The site on this YdhG-like domain-containing protein from Cytophagales mixes aromatic and aliphatic side chains with lysines and arginines, spread over strands and loops. A binder must cover the nonpolar surface without burying charges or hydrogen-bonding groups that lack partners.

Target sequence, possibly a single domain: MSPLEAYFDEKPEPLKGTLVALKQIIMSSDSQIEIAFKYRTAFFCIANKNVCYLSINTKGQLYIGFILGYKLQHPSLAVEGRKQIKVYYVDPNEDINLEELQEILHEVVALY

Starting binder, a 124-residue nanobody: QVQLQESGGGLVQAGESLRLSCAASGGTDSINAMGWFRQAPGKEREFVASISTYDGRTYAMDFVKGRFTISRDNSKNTLYLQMNSLKPEDTAVYYCAATGIPGLTRSSVGDAYWGQGTQVTVSS

Residues are numbered sequentially along each chain, not by an antibody scheme. All structures and binding effects described here are computed rather than measured. Each trial edits the incumbent, the best design so far. The starting nanobody has no reliably modelled binding position.

After S30F/S108D in trial 1, the binder is predicted to show a large gain in affinity over the starting design. In CDR1, Phe30 lies against target Gly81 and Arg82, plausibly because a flat ring suits exposed glycine backbone and the aliphatic part of arginine. Asp108 in CDR3 makes no stable contact, though its charge may complement the basic site. Neither edit is tested alone, and both carry forward.

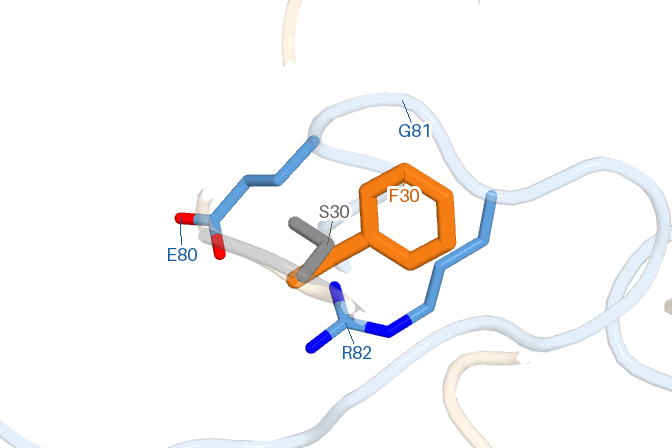
S30F beside target Glu80, Gly81 and Arg82, with the old side chain gray, the new one orange and target residues blue. The close-ups each come from a single predicted structure, whose polar contacts are dashed; the text follows the consensus of the predictions, so the two can differ.

In trial 2, the binder bearing G110W/Y113D is expected to engage the target far less tightly than the incumbent does. Both positions in CDR3 had contacts: the Gly110 backbone hydrogen-bonded to target Gln84, while Tyr113 bonded to the Gly81 backbone and rested on Lys83. The variant cannot be placed reliably. Tryptophan may crowd the backbone contact, and aspartate lacks tyrosine's reach and ring.

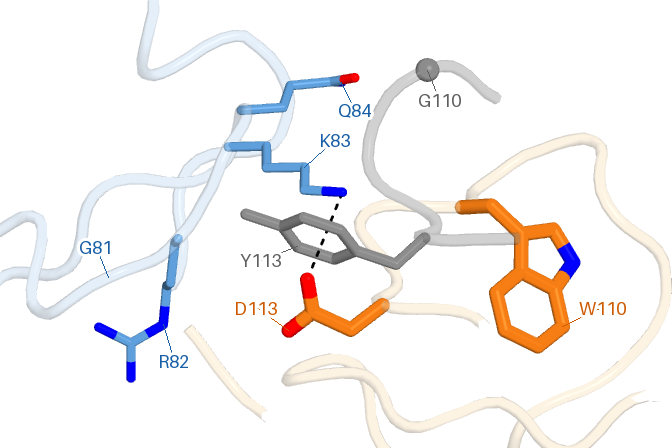
Y113D and G110W near target Gly81, Arg82, Lys83 and Gln84.

When F30Y/T105L is applied in trial 3, modelled binding weakens sharply. No dependable complex emerges. Tyrosine adds a hydroxyl to the ring that covered target Gly81 and Arg82, while leucine removes the CDR3 hydroxyl of Thr105, which hydrogen-bonded to target Tyr39. Either could be responsible.

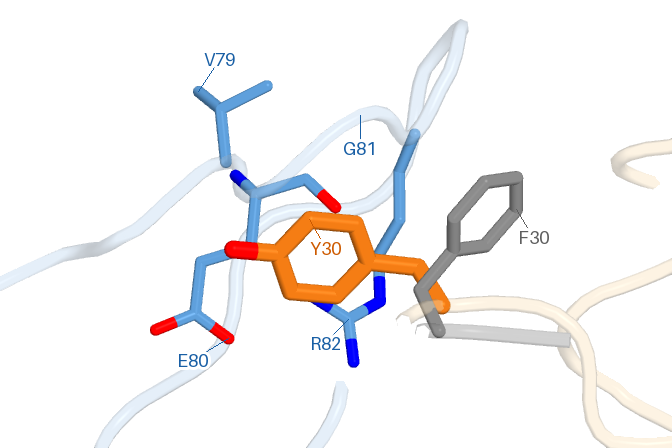
F30Y, laid onto the earlier pose, near target Glu80, Gly81 and Arg82.

After Y54R/L104G in trial 4, the binder shows a large predicted loss in affinity. It also docks differently. In CDR2, Tyr54 had only grazed target Ile56 and Asn57, and Arg54 finds no lasting partner. In CDR3, Leu104 brushed target Tyr39, whereas Gly104 brushes Ile85. Such marginal contacts do not explain the loss, although added positive charge and a looser loop may contribute.

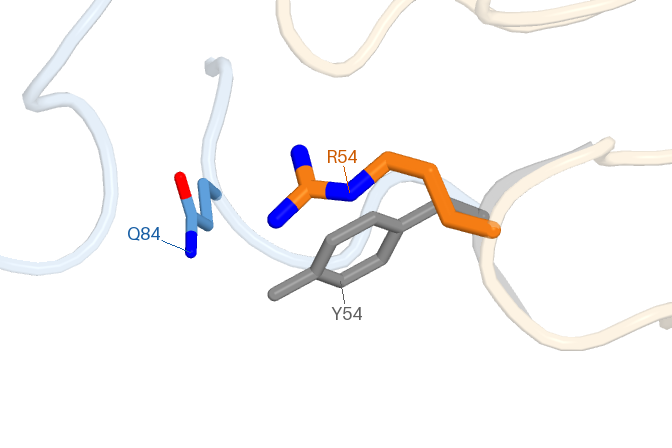
Y54R with target Gln84, the old binder laid onto the new pose.

The binder bearing F30S/A33S in trial 5 is predicted to hold the target far less tightly. Its position on the target is unresolved. Serine removes the ring that met target Gly81 and Arg82, while Ala33, also in CDR1, had no stable contact to lose. This fits a role for Phe30, though Ser33 could disturb the loop.

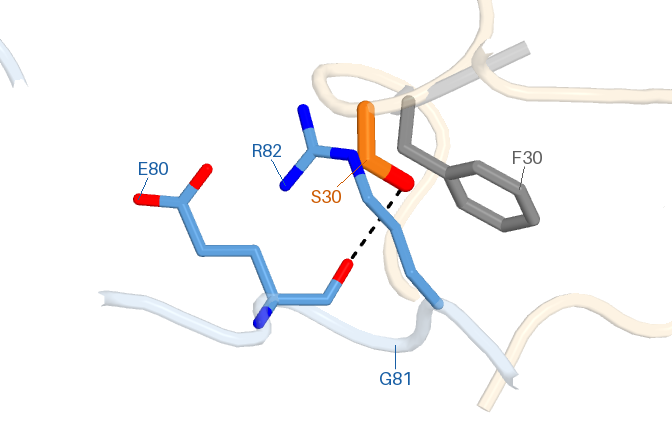
F30S beside target Glu80, Gly81 and Arg82.

When G103E/R106S is applied in trial 6, contact with the target is expected to weaken greatly. The model settles on no clear arrangement. Gly103 only skimmed target Tyr39 and Arg106 had no regular partner, so lost contacts are a poor explanation. CDR3 may need the backbone freedom of glycine at 103.

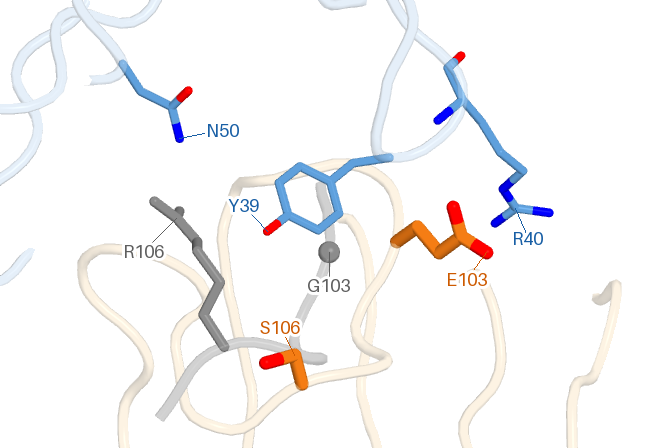
G103E and R106S near target Tyr39, Arg40 and Asn50.

After T105S/V109L in trial 7, the binder shows a large computed gain in affinity. Thr105 had hydrogen-bonded to and pressed against target Tyr39, yet Ser105 only grazes it, and neither valine nor leucine at 109 makes steady contact. Elsewhere, binder Asp108 now packs against target Ile67. Removing two β-branched residues may let CDR3 seat better, but the contacts do not establish this. Both edits join the incumbent.

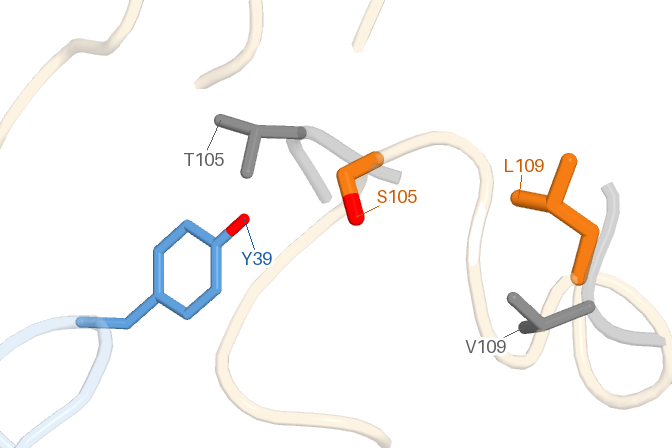
T105S and V109L with target Tyr39.

In trial 8, the binder bearing Y54F/Y59F is predicted to engage the target less tightly. In the current incumbent, Tyr54 hydrogen-bonds to target Thr41 and the Tyr39 backbone, and Tyr59, also in CDR2, leans on Tyr39. Phe54 merely brushes target Ile56, and Phe59 loses steady contact. One or both hydroxyls therefore seem to matter, and a new bond from binder Ser105 to Tyr39 does not compensate.

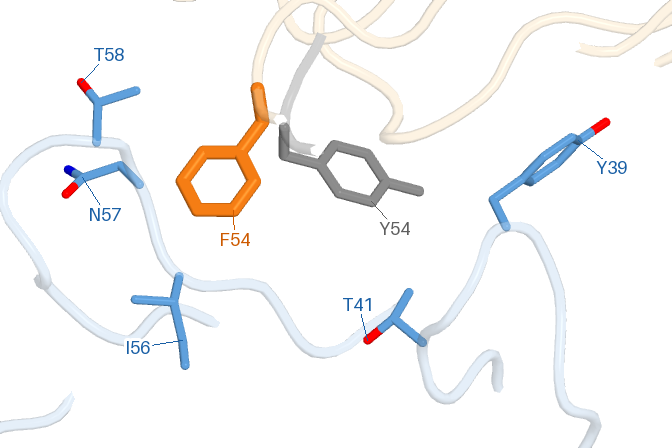
Y54F near target Tyr39, Thr41, Ile56 and Asn57.

When P102K/S105N is applied in trial 9, predicted binding weakens severely. The variant has no trustworthy docking position. Pro102 in CDR3 sat against target Thr41, Phe43 and Tyr53, a largely aromatic patch that should suit a compact, rigid ring better than a flexible cation. Asn105 also enlarges a residue that scarcely reached target Tyr39.

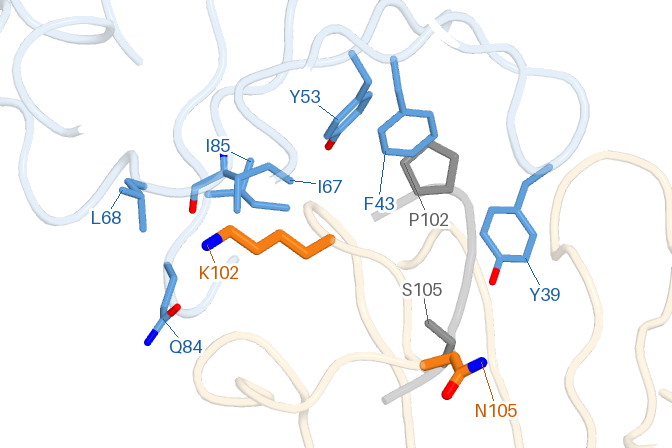
P102K and S105N, laid onto the earlier pose, near target Tyr39, Phe43, Tyr53 and Ile67.

After R57K/G103F in trial 10, a large loss in affinity is predicted. Again no reliable complex forms in the model. Arg57 in CDR2 packed against target Arg40 despite their like charges, which flat guanidinium groups can tolerate better than lysine's amine. Phenylalanine, like glutamate earlier, may also deprive position 103 of needed flexibility.

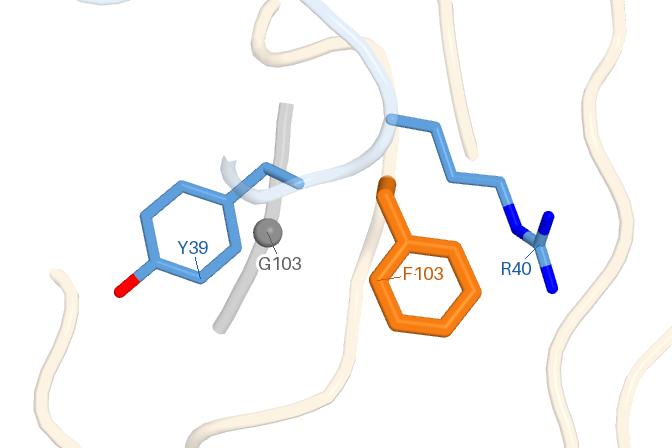
G103F near target Tyr39 and Arg40.

The binder bearing S105L/R106V in trial 11 is expected to bind far less tightly. Its placement becomes uncertain, although Ser105 had only light contact with target Tyr39 and Arg106 had none that persisted. The contacts leave this unexplained, but two hydrophobic replacements could reshape CDR3.

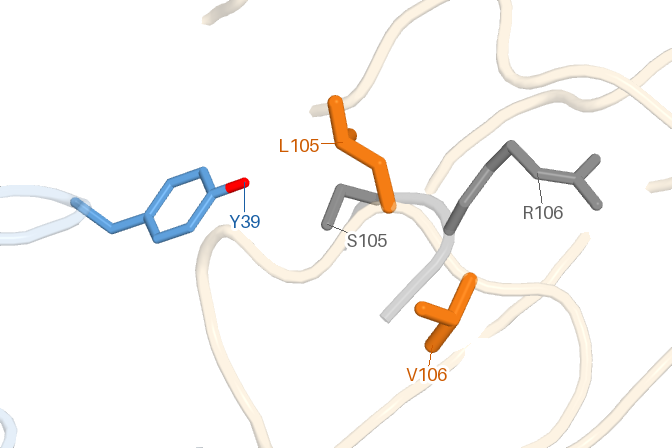
S105L and R106V, laid onto the earlier pose, with target Tyr39.

When Y54L/D55Y is applied in trial 12, modelled contact with the target weakens. Leu54 forfeits the hydrogen bonds to target Tyr39 and Thr41 and only skims Ile56. Next to it in CDR2, Tyr55 packs on target Arg40 where Asp55 formed a salt bridge. Binder Ser105 again gains a bond to Tyr39, but the exchange of polar pairings for packing appears unfavorable.

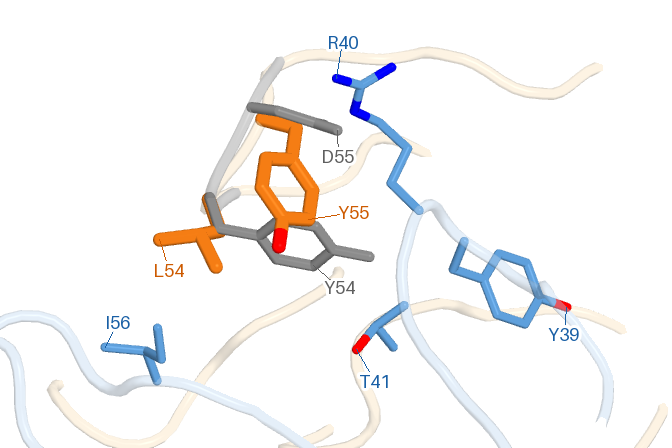
D55Y and Y54L near target Tyr39, Arg40, Thr41 and Ile56.

After F30S/D108T in trial 13, the binder is predicted to lose much affinity. Ser30 still touches target Arg82 and hydrogen-bonds to the Glu80 backbone, but no longer covers Gly81. Asp108 had bonded to target Asn50 and packed on Ile67, whereas Thr108 holds neither. Both residues introduced in trial 1 are removed together, so their contributions remain unseparated.

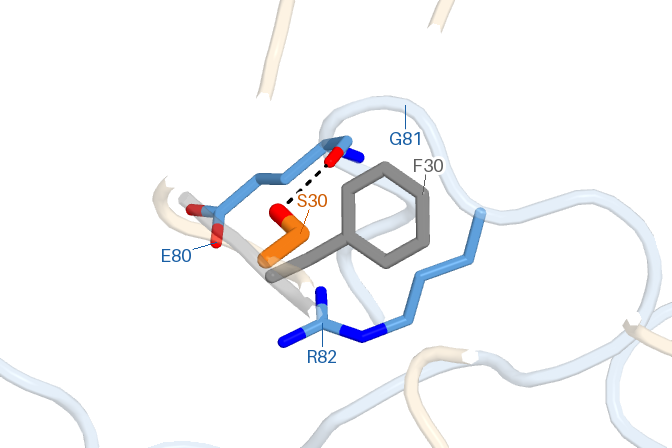
F30S with target Glu80, Gly81 and Arg82.

In trial 14, the binder bearing N32Y/S105M engages the target far less tightly in the prediction. In CDR1, Tyr32 trades the Asn32 hydrogen bond to target Tyr63 for packing on Asn57, Thr58 and Tyr63, while Met105 presses on Tyr39. The binder shifts, bringing its Phe30 onto target Glu80. However, binder Tyr54 loses its bond to the Tyr39 backbone, Tyr59 leaves Tyr39, and Ile101 leaves Ile67. The added bulk seems to displace better contacts.

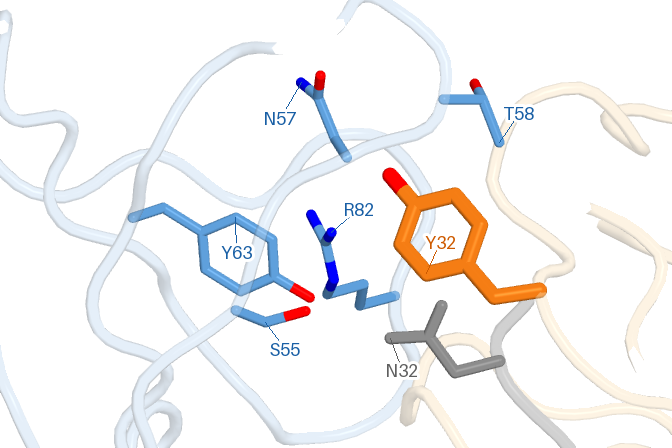
N32Y among target Ser55, Asn57, Thr58, Tyr63 and Arg82.

When I101T/Y113W is applied in trial 15, binding is expected to weaken greatly. Ile101 in CDR3 nestled among target Phe43, Ile67 and Ile85, whereas the smaller, polar Thr101 only grazes Tyr53, Ile67 and Ile85. Trp113 packs on target Arg82 and Lys83 but lacks tyrosine's bond to the Gly81 backbone, and binder Asp108 slips off Ile67. An underfilled hydrophobic patch and a lost hydrogen bond are both plausible costs.

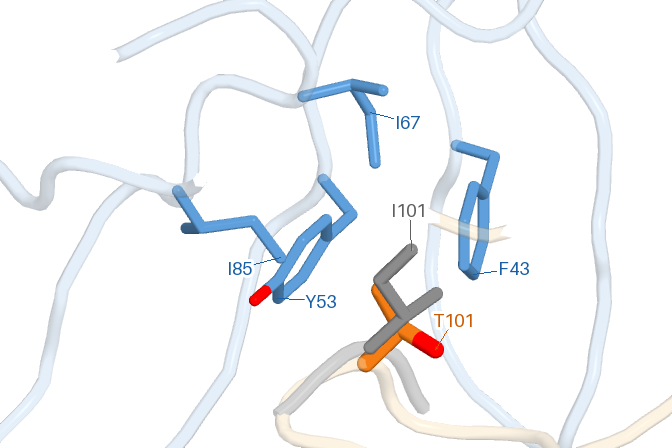
I101T among target Phe43, Tyr53, Ile67 and Ile85.

After F30Q/Y59H in trial 16, the binder shows a large computed loss in affinity. No well-defined complex remains. Phe30 had covered target Gly81 and Arg82, and Tyr59 had covered Tyr39. Glutamine and histidine offer less nonpolar surface, probably weakening one or both contacts.

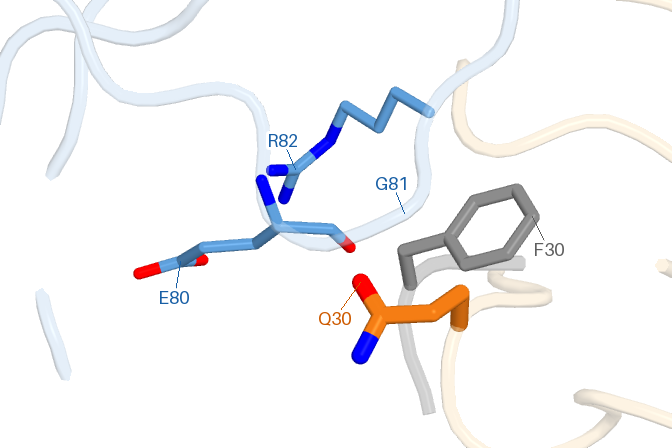
F30Q near target Glu80, Gly81 and Arg82.

The binder bearing Y59R/G100D in trial 17 is predicted to engage the target less tightly. Arg59 keeps the packing on target Tyr39. In CDR3, where the Gly100 backbone bonded to target Tyr53, Asp100 bonds to Tyr53 and Tyr63 and forms a salt bridge with Arg82. Binder Asn32, however, switches from target Tyr63 to Ser55, and binder Tyr54 loses its bond to the Tyr39 backbone. The new pairings may not repay the cost of burying a carboxylate and disturbing the existing network.

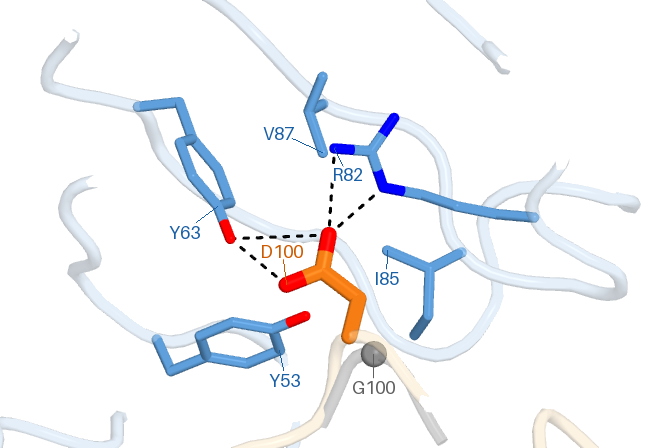
G100D among target Tyr53, Tyr63, Arg82 and Ile85.

The best design overall comes from trial 7 and carries S30F/T105S/S108D/V109L. It is predicted to bind far better than the start, with a confidently modelled interface.

Final binder sequence: QVQLQESGGGLVQAGESLRLSCAASGGTDFINAMGWFRQAPGKEREFVASISTYDGRTYAMDFVKGRFTISRDNSKNTLYLQMNSLKPEDTAVYYCAATGIPGLSRSDLGDAYWGQGTQVTVSS

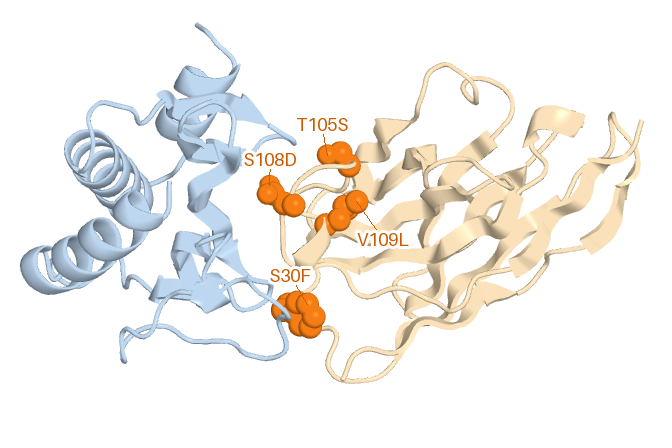
The final complex, with the target pale blue, the binder pale orange and side chains that differ from the start as orange spheres.

Because every trial pairs two edits, preferences at single positions are inferences. The predictions favor a compact hydrophobic center in CDR3, with binder Ile101 and Pro102 covering target Phe43, Tyr53, Ile67 and Ile85, flanked by glycines at 100 and 103. The target loop from Gly81 to Ile85 is best met by a nonpolar ring at binder position 30 and by hydrogen bonds from Asp111, the Ala112 backbone and Tyr113. Binder Asp108 pairs with target Asn50, and Asn32 with Tyr63.

Around target Tyr39, Arg40 and Thr41, the predictions favor a hydroxyl-bearing ring at binder position 54, a carboxylate at 55, arginine at 57 and tyrosine at 59, with a small serine at 105 kept alongside Leu109. They disfavor polar replacements at 30, 101 and 102, side chains on the CDR3 glycines tested, and extra bulk at 32 or 105, where new packing can come at the expense of contacts elsewhere.